Our target is a bacterial spermidine synthase, with this sequence: MYMKAKMYNYKGWVDIIDSQKLKTDVENMLLKSKFNILNFCEYTFAPYGYTAVWILAESHCAIHTFPEENKTYIELTSCVKNKYEKFKDLIAEYRL

Our starting design is a 63-residue helical minibinder: MEELKIIFGVILIRIKEYVGEDGPEYQEFSEFAKNLEKKSEEEIDATHYKMTRYLADLADQNQ

Predicted structure:
């Protein structure tokens, strides 16, 4: 059992499709937002498409690239408001 | 294979949050993911694209 906590959900598009830059920048934003990264998974799918997932303590962050549309979908779930708000502020520079 | 299972699992959880366990697309994707180790690379690639596109479309609709 855990109390049902309020979940904060970020979702949005950015105009970066380079997987290495995305991985670096998103991970830096997570660290600056004080998330505790427990695991990281990534995979490049044919013919094009990159997915990365950061497993965070009781939450996650994921990115999915759509190079054919020159954009990347980013999402973050968190039950900790101030970490969510910091991440949202940091990624605002990239938002489409 | 373990990375793929985690990736598909996270996408499925997010889709379920939008459409619920009874959503037809969720049920189809969930059934596919139960046996990822038995799927071809082509099937995995195609299904991943369908799932991520569907998730992104759901997110856009629920702005």

The site is mostly a face of β-strands. The binder's first helix lies across the target's Cys41, Tyr43, Val53 and His60, while its third helix reaches from the target's Phe45 loop to Phe66, Tyr73 and Trp13. All structures and binding effects here are computed, and none has been tested experimentally. Each step modifies the working design, meaning the best binder so far.

We begin in the third helix with Asp45→Ser. The aspartate rests against the target's Phe45 and Ala46 and hydrogen-bonds to the Ala46 backbone. Predicted binding is essentially unchanged, so we keep aspartate. Serine preserves that bond and the Phe45 contact, which may be all this position needs.

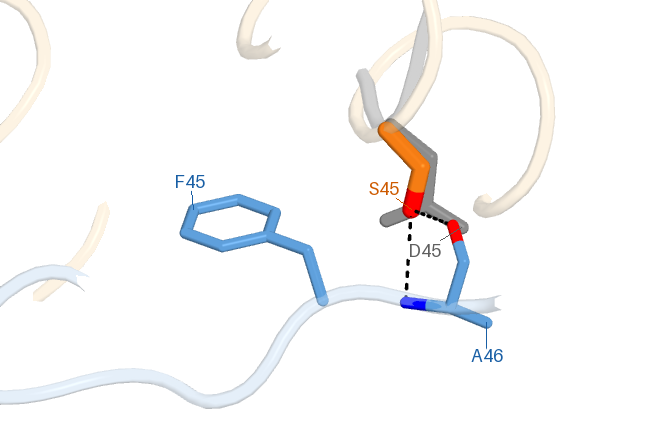
Asp45→Ser, with the old side chain in gray, the new one in orange, and the target's Phe45 and Ala46 in blue. In every panel, a dashed line is a polar contact in that particular model; the text goes by what most predictions agree on, which may be fewer bonds.

Next comes Glu17→Gln, at a first-helix position with no steady target contact. The replacement is predicted to be harmless, but is not carried forward. Glutamine finds no partner either.

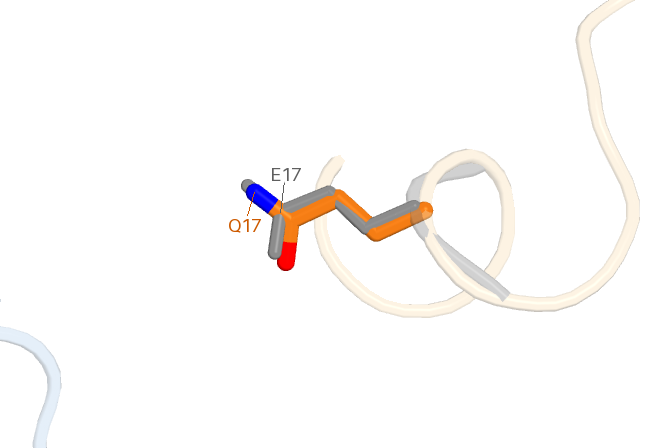
Glu17→Gln, with no target residue close enough to show.

Now consider Thr52→Ala with Ala59→Gly, in the third helix. Thr52 touches the target's His64, and Ala59 its Tyr73. Predicted affinity rises, and this becomes the working design. Ala52 still meets His64, while Gly59 only grazes the target's Lys11 and Tyr73. The binder's Tyr49 gains a hydrogen bond to target Glu68, and its Tyr18 loses one to Lys11. Smaller residues may let the helix settle better, though we cannot credit either replacement alone.

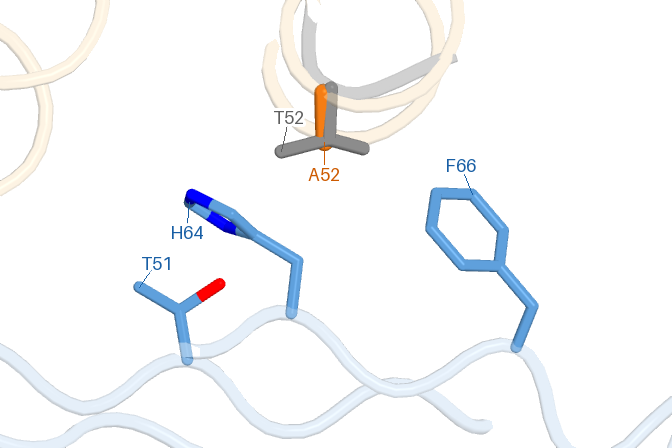
Thr52→Ala beside the target's Thr51, His64 and Phe66.

Phe8→Gln removes a first-helix ring that now just brushes the target's Phe45. Predicted affinity holds level, and phenylalanine stays. Glutamine makes no lasting contact, suggesting that the ring contributes little.

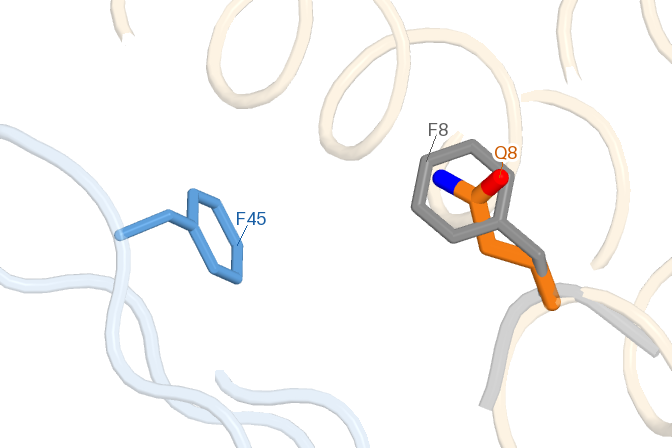
Phe8→Gln near the target's Phe45.

In the same helix, we pair Ile7→Asp with Arg14→Ala. Ile7 sits among the target's Cys41, Glu42, Tyr43 and Thr51; Arg14 lies along its His60 and Thr77 and forms a salt bridge with its Glu75. This is expected to be a far weaker binder, and we discard it. The binder can no longer be placed reliably on the target. Burying a charge at position 7 is a plausible cause, but the arginine's contacts are removed too.

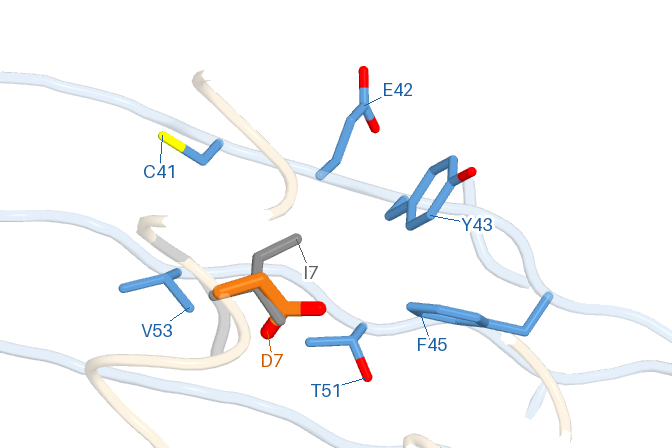
Ile7→Asp among target residues including Cys41, Glu42, Tyr43 and Thr51.

Take Phe8→Leu with Leu55→Met. Phe8 skims the target's Phe45, and Leu55, in the third helix, leans on its Tyr73 and Glu75. Predicted binding is reduced, so neither is kept. Leu8 has no steady partner, Met55 additionally reaches target His64, and the binder's Leu4 loses Phe45. Since position 8 tolerates glutamine, suspicion falls on methionine, although this step does not isolate it.

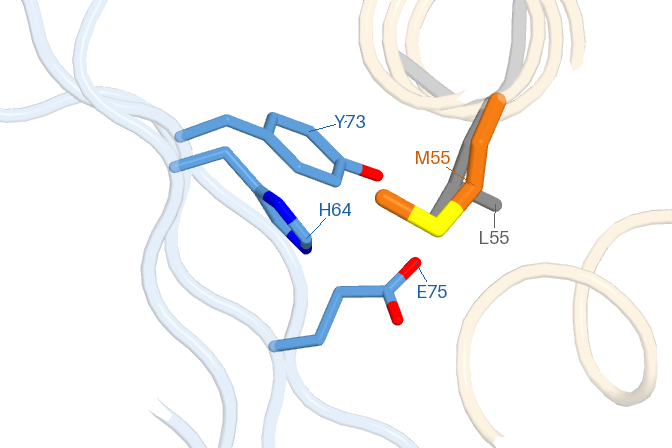
Leu55→Met beside the target's His64, Tyr73 and Glu75.

Arg14→Asn changes only the arginine that spans the target's His60, Glu75 and Thr77. It is predicted to stabilize the complex, and joins the working design. Asparagine gives up the salt bridge but still touches Glu75 and hydrogen-bonds to His60, while the binder's Tyr18 comes against target Lys11. A compact polar group may suit this spot better than a long, flexible, charged one.

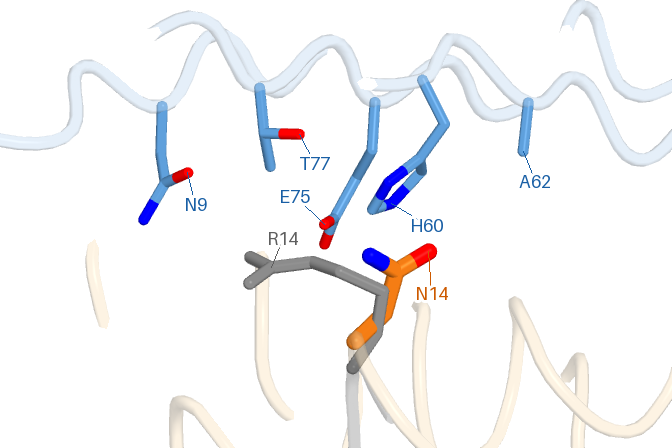
Arg14→Asn with target residues including His60, Glu75 and Thr77.

What about Ala52→Leu, where alanine faces the target's His64? Predicted affinity falls sharply, so alanine remains. Leucine reaches both His64 and target Phe66, but the binder's Asn14 and Tyr18 lose their hydrogen bonds to target His60 and Glu75. Extra bulk under the third helix probably displaces the first.

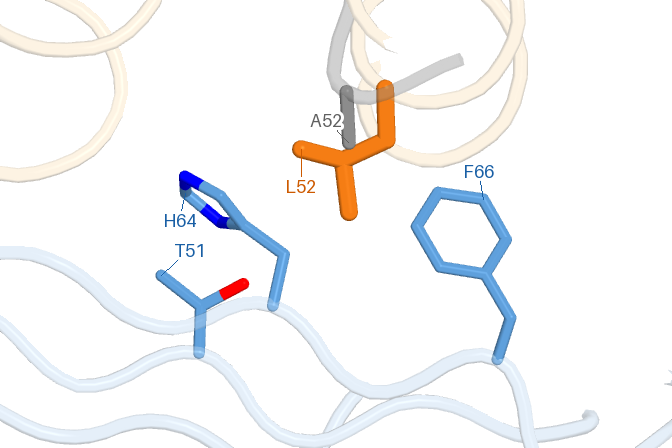
Ala52→Leu facing the target's Thr51, His64 and Phe66.

Lys34→Glu reverses a charge in the second helix, where lysine has no regular target contact. The predicted effect is neutral, and lysine stays. Glutamate makes no contact either, so this charge seems too remote to matter.

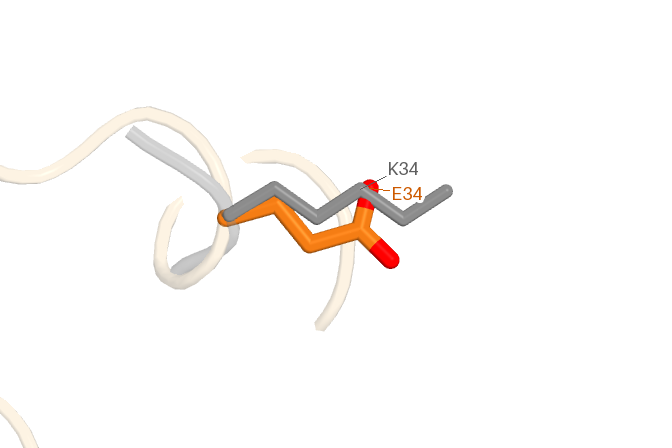
Lys34→Glu, with no target residue near enough to draw.

Near the end of the third helix, Asp60→Arg replaces a side chain that touches and hydrogen-bonds to the target's Trp13. This is predicted to be very harmful, and we retain aspartate. Arginine leaves Trp13 for a salt bridge with target Glu69, and the binder's Tyr18 and Asp45 lose hydrogen bonds too. The likely lesson is that tryptophan's ring NH needs an acceptor, which arginine's side chain cannot supply.

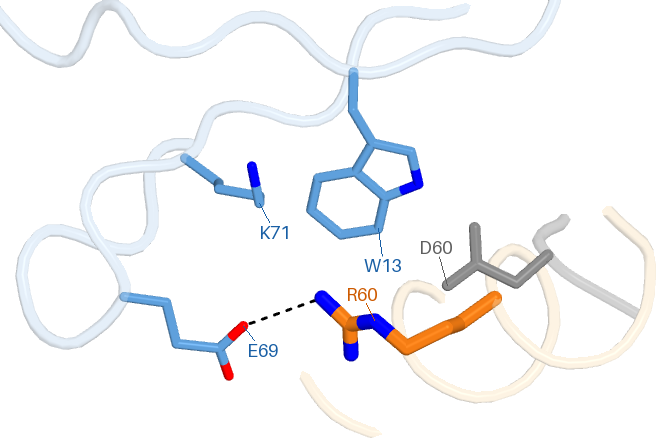
Asp60→Arg near the target's Trp13, Glu69 and Lys71.

Back in the first helix, Ile6→Thr comes with Glu17→Gln. Ile6 contacts the target's Cys41, and Glu17 now grazes its Asn9. Predicted binding stays about the same, as does our choice of working design. Threonine keeps Cys41 and adds target Ile55, and glutamine hydrogen-bonds to target Glu75. The binder's Ile7 loses Cys41, perhaps offsetting those gains.

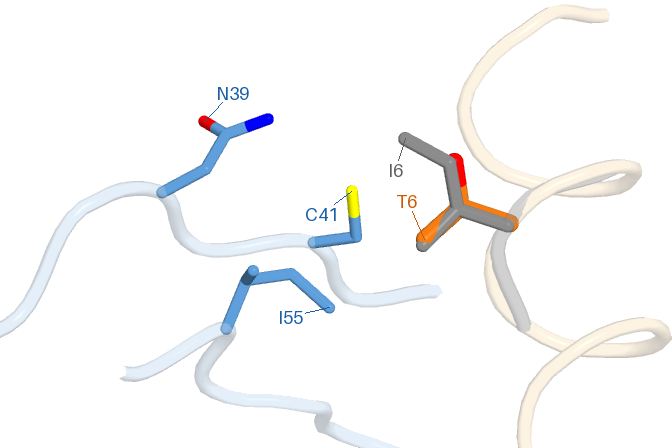
Ile6→Thr beside the target's Asn39, Cys41 and Ile55.

Another step combines Asn14→Tyr and Glu17→Val. The asparagine meets the target's His60 and Glu75, while the glutamate hardly reaches its Asn9. The pair is predicted to destabilize the complex and is set aside. Tyrosine bonds to the His60 backbone and spreads onto target Ala62 and Thr77, valine has no steady contact, and the binder's Ile44 loses target Phe45. The large ring may shift the binder, though valine could share the blame.

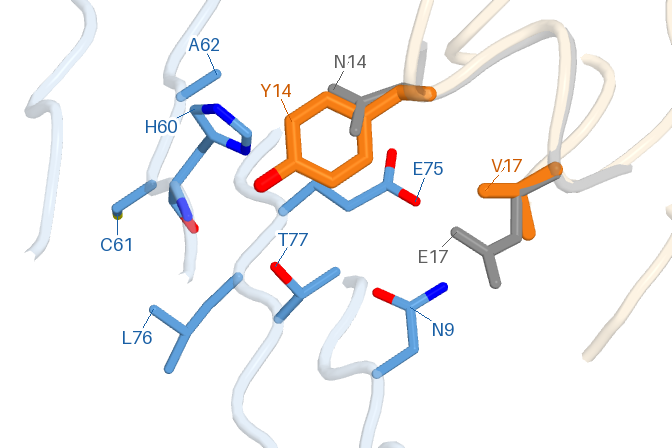
Asn14→Tyr and Glu17→Val with target residues including Asn9, His60, Ala62, Glu75 and Thr77.

Glu17→Gln returns, now with Glu41→Tyr in the third helix. Glu17 brushes the target's Asn9, and Glu41 has no steady partner. Predicted affinity hardly moves, and neither is adopted. Glutamine again bonds to target Glu75, while tyrosine only skims target Tyr43. Such peripheral contacts may be worth little more than contacts with water.

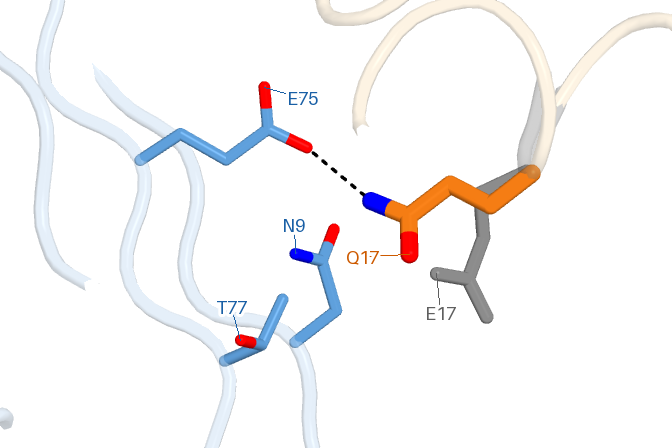
Glu17→Gln near the target's Asn9, Glu75 and Thr77.

Ile44→Leu and Tyr49→His alter third-helix residues resting on the target's Phe45 and Phe66, respectively. Together they are predicted to be harmless, with no gain to carry forward. Leucine is left barely reaching Phe45, and histidine grazes target Glu68, so the original contacts appear dispensable.

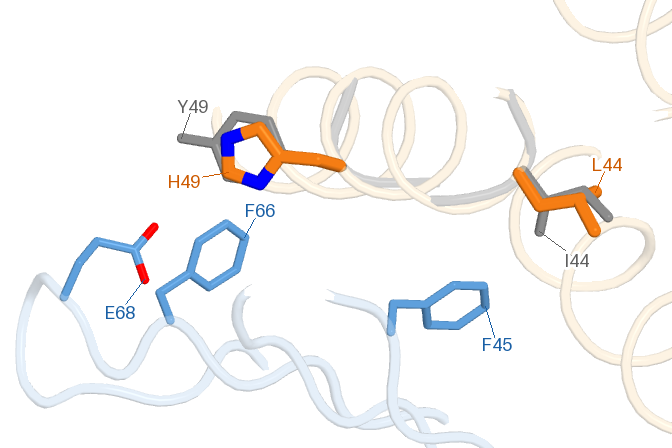
Ile44→Leu and Tyr49→His with the target's Phe45, Phe66 and Glu68.

Now we pair Phe8→Lys with Ala56→Gly. Phe8 touches the target's Phe45, and Ala56, in the third helix, nestles among its Trp13, Phe66 and Tyr73. Predicted binding is greatly reduced, and both are dropped. Lysine finds no partner, while glycine loses Phe66 and scarcely meets the other rings. Removing the methyl group probably leaves a gap and loosens the helix, but lysine may also contribute.

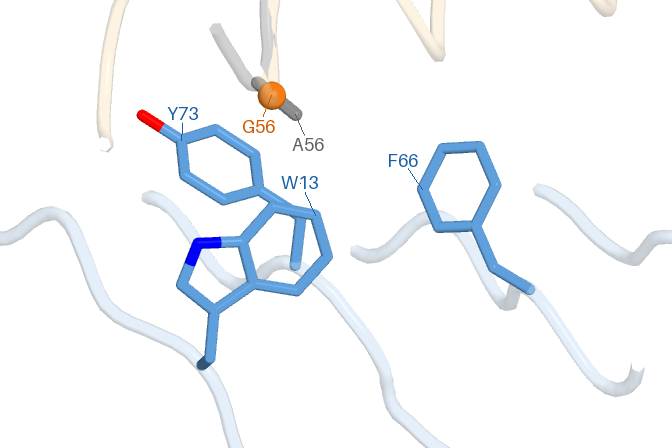
Ala56→Gly among the target's Trp13, Phe66 and Tyr73.

Val10→Ala and Ile13→Ser both shorten first-helix side chains. Val10 lies against the target's Val53 and His60, and Ile13 lightly touches that histidine. We expect about equal binding, so the working design stands. Alanine keeps Val53, serine still brushes His60, and a new hydrogen bond from the binder's Asn14 to target Glu75 may compensate for lost packing.

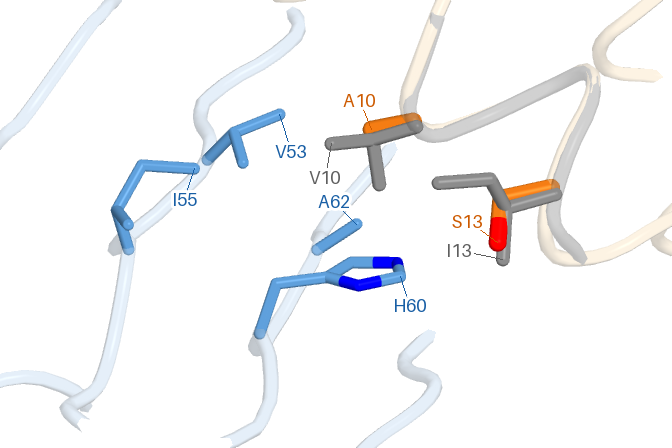
Val10→Ala and Ile13→Ser near the target's Val53, Ile55, His60 and Ala62.

Ile7→Gln changes just the residue seated among the target's Cys41, Glu42, Tyr43 and Thr51. Predicted affinity falls steeply, and isoleucine stays. No reliable bound arrangement emerges, suggesting that even an uncharged polar group suits this patch poorly.

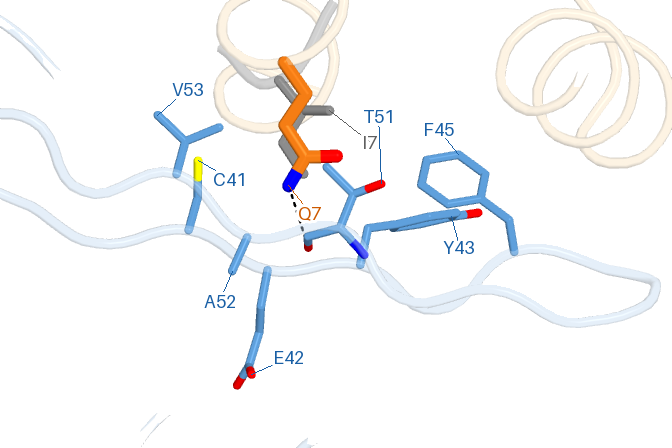
Ile7→Gln with target residues including Cys41, Tyr43, Thr51 and Val53.

Ile7→Tyr puts a ring where isoleucine meets that same patch. This is expected to be a much weaker binder, and is not kept. Again there is no trustworthy placement from which to read contacts. Presumably the site needs a compact shape as well as a nonpolar surface.

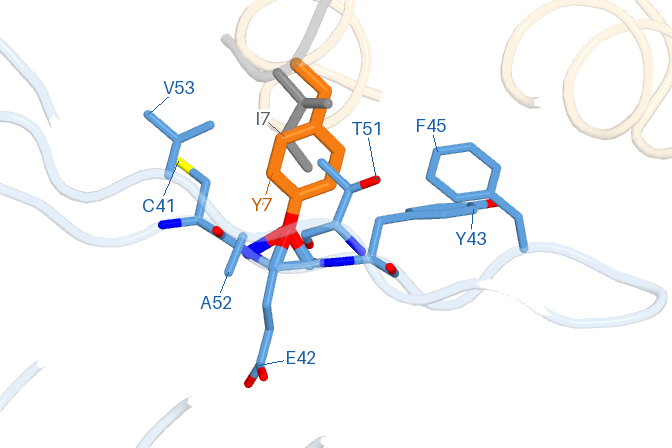
Ile7→Tyr with target residues including Cys41, Tyr43, Phe45 and Thr51.

At the tip of the third helix, Asn62→His replaces a residue whose backbone hydrogen-bonds to the target's Lys11. Predicted binding is effectively unchanged, and asparagine remains. Histidine only grazes Lys11, so that bond seems to add little.

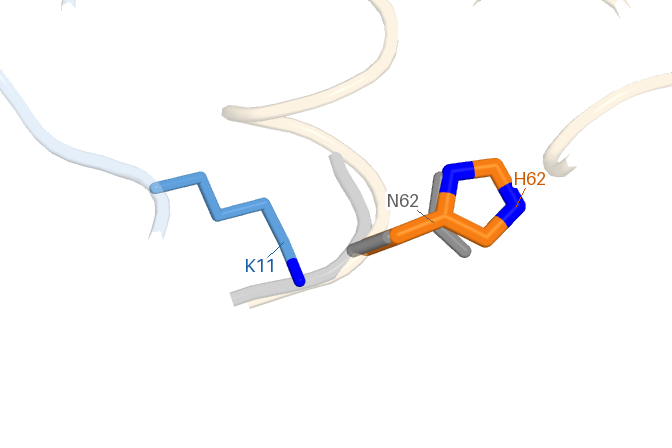
Asn62→His beside the target's Lys11.

The best design overall therefore carries Arg14→Asn, Thr52→Ala and Ala59→Gly. Its interface is confidently modelled, and it is expected to be a stronger binder than the start. Here is its sequence: MEELKIIFGVILINIKEYVGEDGPEYQEFSEFAKNLEKKSEEEIDATHYKMARYLADLGDQNQ

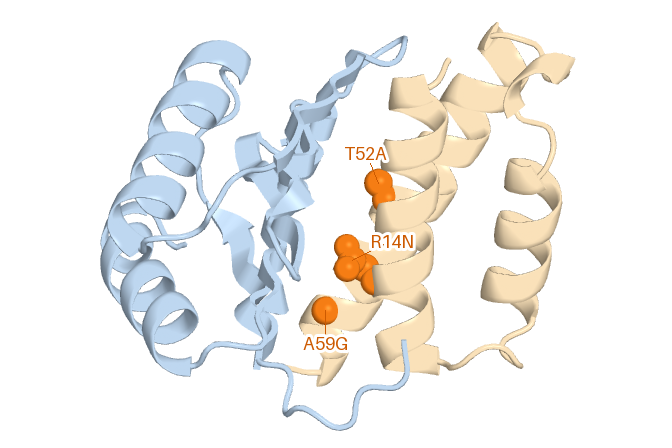
The final complex, with the target in pale blue, the binder in pale orange, and side chains that differ from the start as orange spheres.

So what does this target want? In the binder's first helix, the predictions favor a branched, nonpolar isoleucine at position 7, against the target's Tyr43 and Thr51, and a compact, polar asparagine at 14, bonding to its His60. In the third helix, they favor a small residue at 52, over target His64, and an acceptor such as aspartate at 60, for target Trp13. Alanine at 56 and glycine at 59 also appear suitable, though that evidence comes from paired replacements.

Binder positions 8, 17, 34, 45 and 62 each tolerate a replacement without predicted benefit. What the predictions discourage is a polar or bulky residue at 7, leucine's bulk at 52, arginine at 60, and probably glycine at 56.